# A nanobody against nucleoid-associated protein Psyc_0793

Target, nucleoid-associated protein Psyc_0793: MNIQALMQQAQTMQKKVEANVENAKKDLANKEVHAEAGSGLVKVTMTGRHVVKRLTIDPSLLEDEPDMIEDLIAAAINDAVRQADELYETTMAGATSGMGLPPGMQGMF

Starting nanobody (both chains are numbered sequentially, without an antibody numbering scheme): QVQLVESGGGLVQAGGSLRLSCAASGFTGSIIFMAWYRQAPGKEREWVAAIITSDDSTKYADSVKGRFTISRDNAKNTVYLQMNSLKPEDTAVYYCYVKSNSGYWGQGTQVTVSA

Co-folded model of the target and the binder:
């Protein structure tokens, strides 16, 4: 294999990786995670791009101190962020796994 | 059947300390947070301190910050309030509160701080 043919092969692979990564990022915007805190007293729906779609608070919680409500809301949102980050990792691994990438390159995107 | 049993109240001189306990039993669902409230004669019941059971984070009313410490024993399902540097203004009935799917109140324990 000559140097010119090897360079063309590398460029083709790079373009395929870039396209798959871009499609995976678009797919993440359409995927949702569902998080909760306080055994469901606060529920959050968040996209794979970290957009909150819905926050719900059980009416029984609204009778409690604001500081406690706020803490449970924060806990639910942080759990949603954690789940969205995991979804990103899984989605990006899928986008790169079928391309024969060298070890250590899958996380570079 | 849900039961909350408070103990540890009593008479103490200003500057002294007391430790309140509340043993919780009979819960069928998860306990979300546990708290202490107090009610002085002629006043509304006010929140004092709370602890969230998922991460043991704590919150305090401004009037007790630095003097009171809330803690719990998960194995015994018990919440504590360590009250230090007590003032006559701390005199009240102290109530245990436990939040699960609903809020549950103890019967209260009297704390009296003499000048």
């Amino acid at each position: 294999m000559n140097i010119q043919a090897l360079m063309q092969q590398a460029q083709t692979m790079q373009k395929k990786v870039e396209a798959n990564v871009e499609n995976a990022k678009k797919d993440l915007a359409n995927k949702e995670v569902h998080a909760e805190a306080g055994s469901g007293l606060v529920k959050v729906t968040m996209t794979g791009r970290h957009v909150v779609k819905r926050l719900t608070i059980d009416p029984s919680l609204l009778e409690d101190e604001p500081d406690m409500i706020e803490d449970l809301i924060a806990a639910a949102i942080n759990d949603a962020v954690r789940q969205a980050d995991e979804l990103y990792e899984t989605t990006m691994a899928g986008a790169t796994s079928g391309m024969g990438l060298p070890p250590g390159m899958q996380g570079m995107f | 059947q849900v039961q909350l049993v408070e103990s540890g109240g009593g008479l103490v001189q200003a500057g002294g300390s007391l430790r309140l306990s509340c043993a919780a039993s009979g819960f069928t669902g998860s306990i979300i947070f546990m708290a202490w409230y107090r009610q002085a004669p002629g006043k509304e019941r006010e929140w004092v301190a709370a602890i969230i059971t998922s991460d043991d984070s704590t919150k305090y009313a401004d009037s007790v910050k630095g003097r009171f410490t809330i803690s719990r024993d998960n194995a015994k399902n018990t919440v504590y309030l360590q009250m230090n540097s007590l003032k006559p203004e701390d005199t009240a009935v102290y109530y245990c509160y436990v939040k699960s799917n609903s809020g549950y109140w103890g019967q209260g324990t009297q704390v009296t701080v003499s000048a």

All complexes described here were modeled, so their structures and binding outcomes are predictions, not measurements.

## The three CDR loops

Honestly, the S30T/F33V mutant looked like a step backward in predicted binding. Both mutations put small, β-branched side chains into the nanobody's CDR1, one replacing an aromatic ring. Neither the start nor the mutant could be placed reliably on the target, so contacts could not explain the difference.

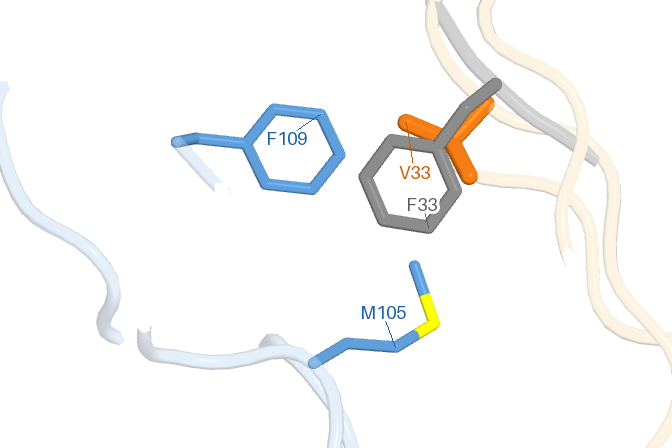
F33V is overlaid near target M105 and F109, with the old side chain in gray, the new one in orange and target residues in blue. Only one of the repeated predictions is pictured each time, with dashes for its possible hydrogen bonds; the text goes by what most predictions agree on, which may be fewer bonds.

When S30Q/I32T/K59H was introduced into the running best, still the starting design, modeled binding was weakened. CDR1 became more polar, and CDR2 lost a dependable positive charge. The binding geometry remained uncertain, leaving no particular contact to blame.

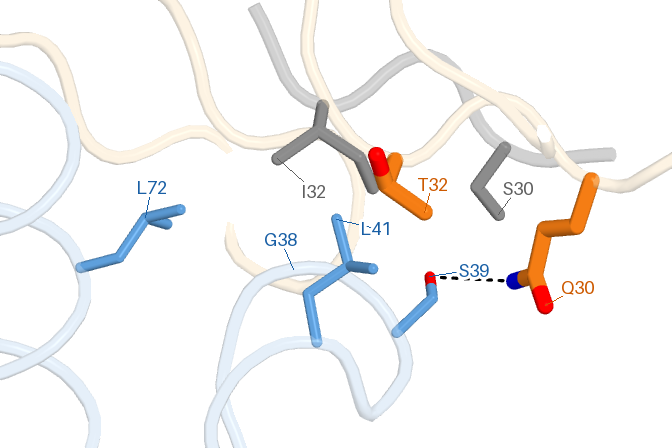
I32T and S30Q are shown with target G38, S39, L41 and L72.

F33L/K59R/N101P was expected to weaken binding. It removed the CDR1 ring at 33, kept the CDR2 charge and stiffened CDR3 with a proline. With no settled complex to interpret, the cause was unclear, and the starting design stayed in place.

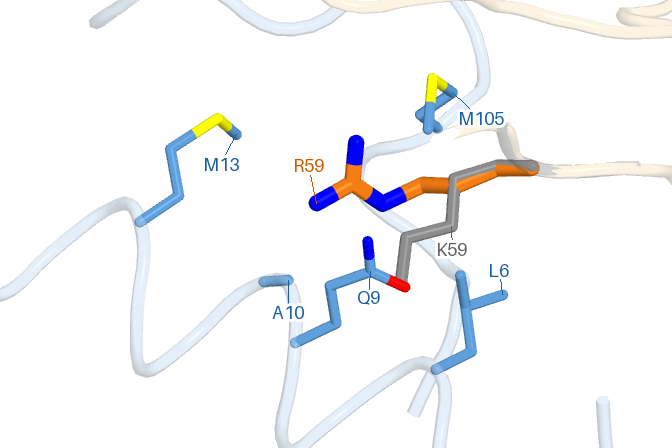
K59R is overlaid near target L6, Q9, A10, M13 and M105.

The S30P/I52H/N101K change helped predicted binding greatly, and a defined interface appeared. In CDR2, H52 lay against the target's helical residues M68, D71 and L72 and hydrogen-bonded to D71. Histidine plausibly suits this mixed patch because its ring can cover nonpolar side chains while donating a hydrogen bond, which isoleucine's side chain cannot do.

In CDR3, K101 made a backbone hydrogen bond to target S60, while P30 in CDR1 only grazed target S39. H52 had the most extensive contacts of the three, but no mutation was tested alone. All were carried forward as the running best.

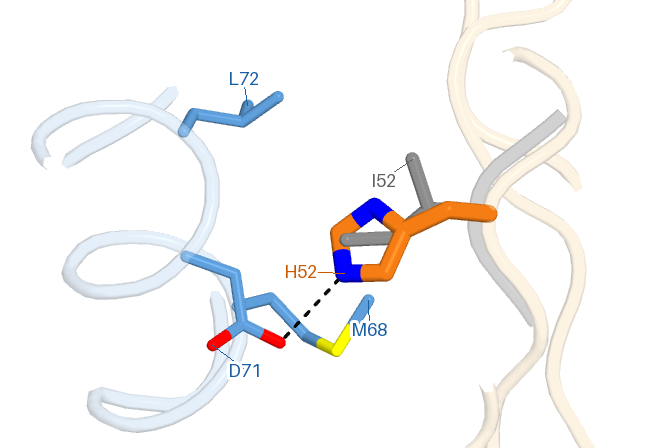
I52H is shown with target M68, D71 and L72.

## Around the target's D64 and M68

From what the model said, F33L/K99D likely diminished binding severely. The nanobody's F33 had rested against target D64 and M68. K99, in CDR3, had formed a salt bridge with D64, leaned on L61 and D64, and hydrogen-bonded to the backbone of S60.

The mutant had no dependable placement. Aspartate at 99 would face D64 with a like charge, a plausible source of trouble, although losing the flat ring at 33 may also have mattered.

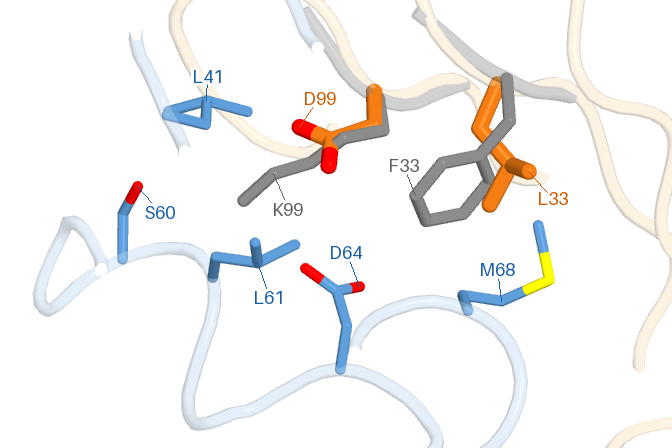
K99D and F33L are overlaid on the earlier pose beside target L41, S60, L61, D64 and M68.

Honestly, the F33T/H52Y mutant looked like a major setback in the prediction. The contacts of F33 with target D64 and M68, and of H52 with M68, D71 and L72, gave way to an uncertain complex. Threonine offers much less surface than phenylalanine. Tyrosine can donate a hydrogen bond, but from farther out than histidine, so it may have fitted poorly beside D71.

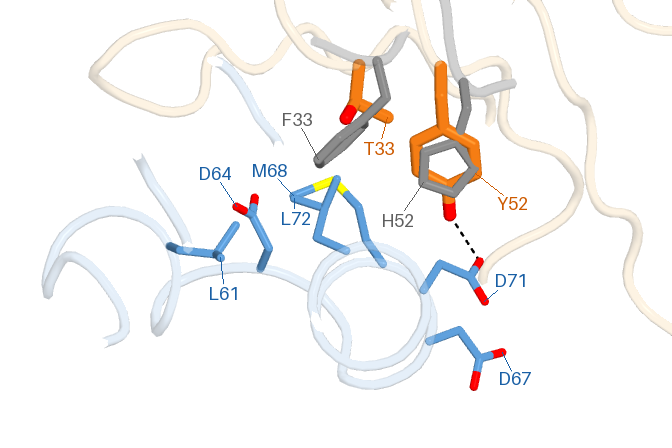
H52Y and F33T are shown with target L61, D64, D67, M68, D71 and L72.

When G29W/K99R was introduced into the running best, predicted binding was improved. G29 in CDR1 had made no consistent contact, whereas W29 lay against target S39 and L41, a loop residue and a nonpolar strand residue that a broad ring can cover together.

R99 kept the salt bridge to target D64 and the hydrogen bond to the S60 backbone, and gained another to S60, though lysine's packing against L61 and D64 was no longer seen. Arginine's several hydrogen-bond donors seem well suited to linking an acid and a serine. The nanobody's K59 also picked up contact with target M68. Either mutation could have driven the gain, and both were kept in the new running best.

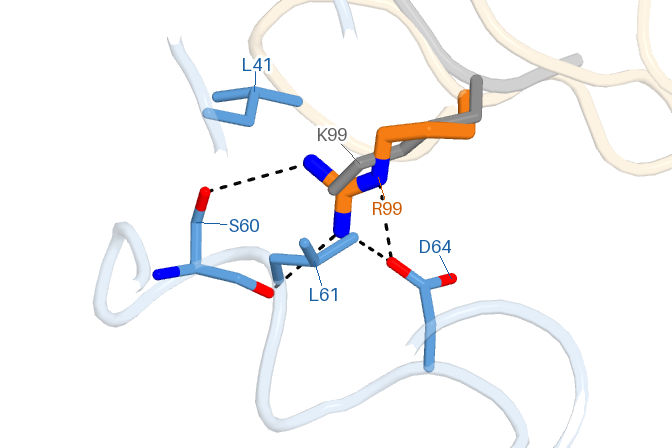
K99R is shown with target L41, S60, L61 and D64.

F33Y/T53V was expected to leave binding about as it was. Y33 still rested on target M68 and now hydrogen-bonded to D64, where phenylalanine had simply packed. Position 53 in CDR2 made no lasting contact as either residue, and the nanobody's K59 gained contact with target D67.

An added hydrogen bond need not pay off, since both partners must give up water to form it, and that may have been the case here. Neither mutation was carried forward.

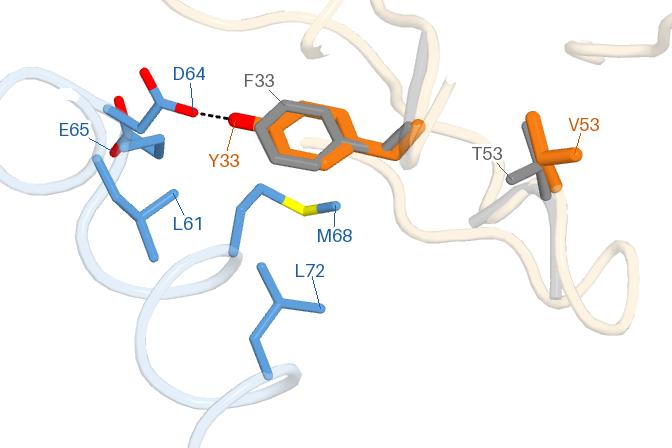
F33Y and T53V are shown with target L61, D64, E65, M68 and L72.

## CDR3 and the neighboring loops

The Y97K/R99Y change hurt predicted binding badly. Both CDR3 residues had engaged target D64, Y97 through packing and a hydrogen bond, and R99 through its salt bridge. R99 had also hydrogen-bonded to S60. The mutant could not be positioned with confidence despite having the same net charge, which suggests that the placement and shape of these side chains mattered beyond charge alone.

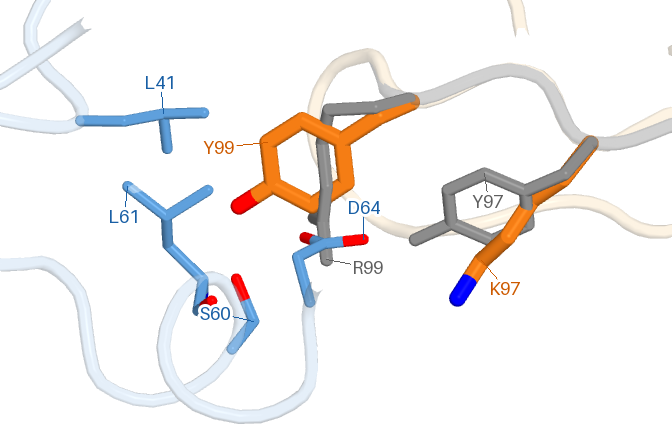
R99Y and Y97K are overlaid on the earlier pose beside target L41, S60, L61 and D64.

From what the model said, I32T/F33Y/Y97W likely reduced binding sharply, and no clear binding mode survived. I32 in CDR1 had nestled against target G38 and L72, a spot that threonine would make more polar. Tryptophan at 97 added bulk and removed the hydroxyl suited to bonding with target D64. Because F33Y had been tolerated alongside T53V, the other two mutations were the likelier culprits.

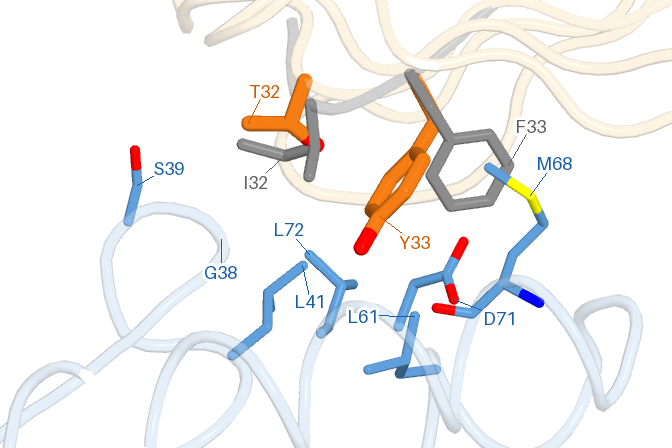
F33Y and I32T are overlaid on the earlier pose beside target G38, S39, L41, L61, M68, D71 and L72.

## The target helix from M68 to L72

Honestly, the F33Q/H52F mutant looked like a big step backward for modeled binding. Both original rings had touched target M68, and the mutant lacked a trustworthy pose. Glutamine is flexible and polar where F33 was flat and nonpolar, and phenylalanine cannot supply H52's hydrogen bond to target D71. Both larger rings tried at 52 had now fared poorly, but each came with a loss of the ring at 33, so the evidence for histidine was only suggestive.

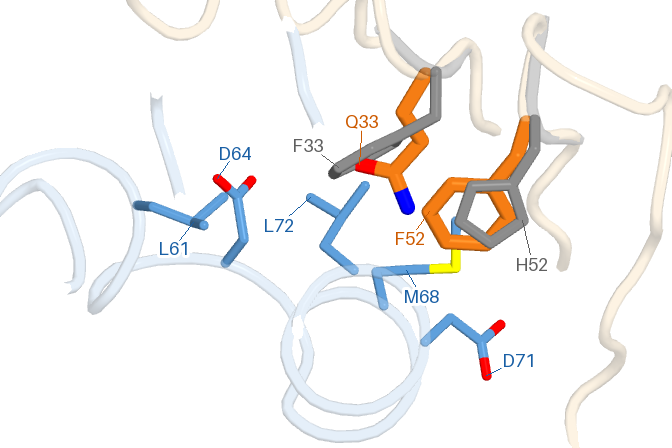
H52F and F33Q are overlaid on the earlier pose beside target L61, D64, M68, D71 and L72.

When I32T/K59Y/R99Y was introduced into the running best, computed binding was greatly weakened. The nanobody's K59 had lain along target M68 and formed a salt bridge with D71, using both its hydrocarbon stem and its charged tip. The tyrosines removed the charges that paired with D71 and D64, while I32T trimmed the nonpolar surface facing G38 and L72. Any of these could explain why the complex became ill-defined.

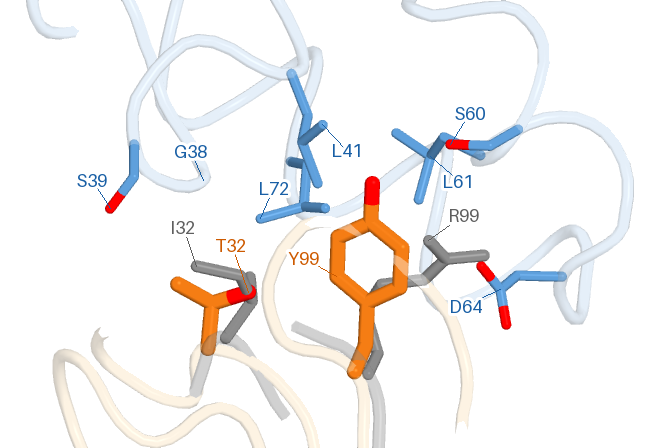
R99Y and I32T are overlaid on the earlier pose beside target G38, S39, L41, S60, L61, D64 and L72.

## From the target's G38 loop to S60 and D64

F33Y/R99H/S100N was expected to weaken binding substantially, and the model could not settle on a placement. F33Y had been tolerated before, and S100 in CDR3 had only brushed target L41. That pointed toward R99H, since histidine is shorter than arginine and mostly uncharged at neutral pH, making it a poor stand-in between target S60 and D64. A poor fit of asparagine at 100 could not be excluded.

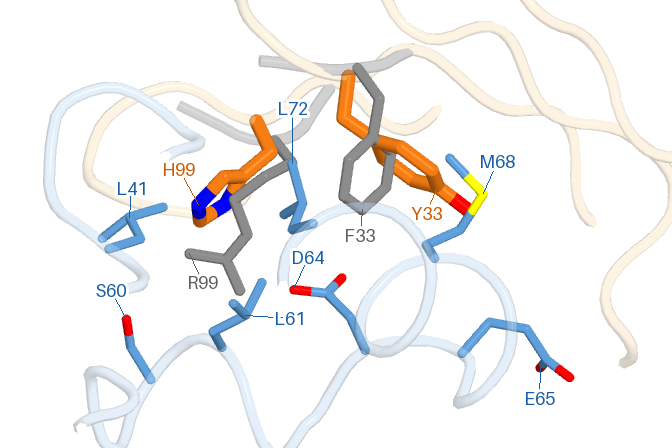
R99H and F33Y are overlaid on the earlier pose beside target L41, S60, L61, D64, E65, M68 and L72.

The P30S/R99F change was very damaging to predicted binding and left the orientation in doubt. In the running best, P30 sat against target S39, and its ring may also have restrained CDR1. Phenylalanine at 99 could offer neither a salt bridge to target D64 nor side-chain hydrogen bonds to S60, so both mutations had plausible costs.

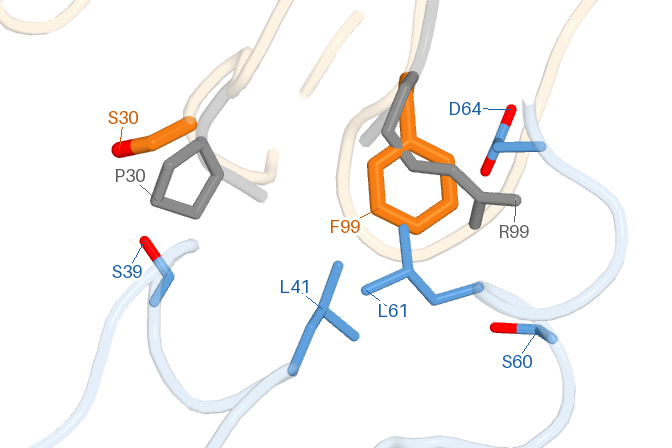
R99F and P30S are overlaid on the earlier pose beside target S39, L41, S60, L61 and D64.

From what the model said, I32L/F33G likely diminished binding a great deal. Leucine kept position 32 nonpolar but changed the shape that had met target G38 and L72. Glycine removed the whole side chain that had covered D64 and M68, and probably loosened CDR1. It was the more drastic mutation, though with no reliable complex the effects could not be separated.

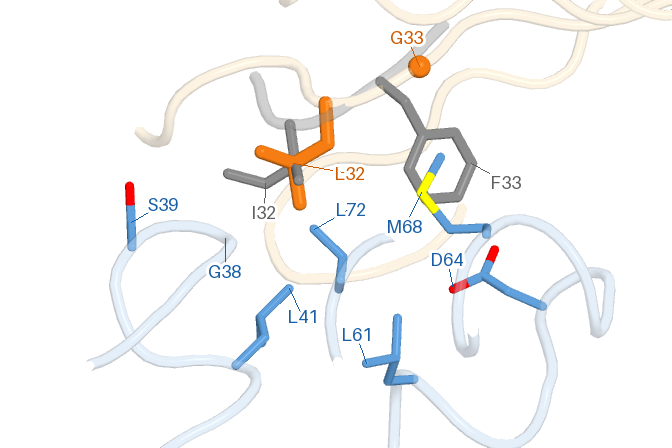
I32L and F33G are shown with target G38, S39, L41, L61, D64, M68 and L72.

Honestly, the P30Q/R99N/S100V mutant looked like a steep decline in predicted binding, with no convincing placement. It replaced the proline beside target S39 and put a branched side chain where serine had skimmed L41. Asparagine at 99 can hydrogen-bond, but lacks arginine's reach and charge for engaging target S60 and D64. Every mutant without lysine or arginine there had done far worse, although each also carried other mutations.

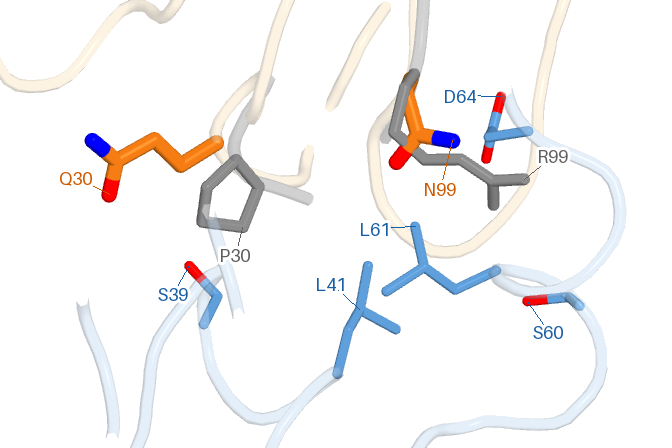
R99N and P30Q are overlaid on the earlier pose beside target S39, L41, S60, L61 and D64.

## The whole interface

The best design overall combined S30P/I52H/N101K with G29W/K99R. It was predicted to bind far better than the start, with moderate confidence in its interface.

Final nanobody: QVQLVESGGGLVQAGGSLRLSCAASGFTWPIIFMAWYRQAPGKEREWVAAIHTSDDSTKYADSVKGRFTISRDNAKNTVYLQMNSLKPEDTAVYYCYVRSKSGYWGQGTQVTVSA

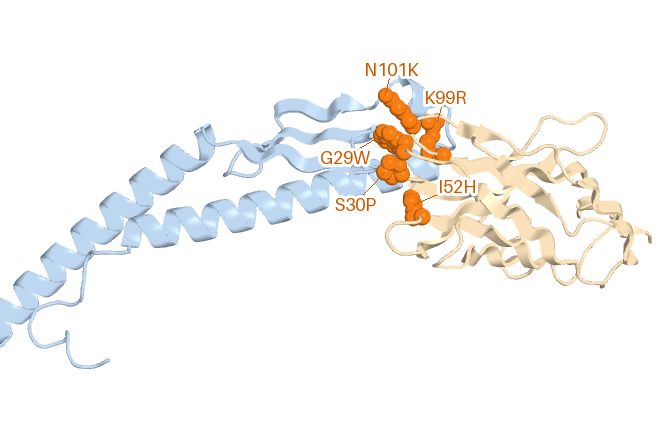
The final complex shows the target in pale blue, the nanobody in pale orange and the side chains that differ from the start as orange spheres.

The predictions favor a binder that pairs with the target's acids while covering the nonpolar residues beside them. Near target S60 and D64, they favor a long, positive side chain at nanobody position 99, arginine in the best design, supported by Y97 at D64 and a backbone hydrogen bond from position 101 to S60. Along the target's M68, D71 and L72, they favor the compact, hydrogen-bonding ring of H52 and the charged K59, with the nanobody's A50 against M68 and framework W47 against nearby E65.

In CDR1, they favor an aromatic ring at 33, phenylalanine or tyrosine, over target D64 and M68. They also favor isoleucine at 32 against G38 and L72, proline at 30 beside S39, and tryptophan at 29 across S39 and L41.

The changes to avoid, by these predictions, are acidic or uncharged residues at 99, nonaromatic residues at 33, larger rings at 52, and replacements for I32, K59 or Y97. Because every mutation was tested with others, these preferences are inferences, best supported at the repeatedly varied positions 33 and 99.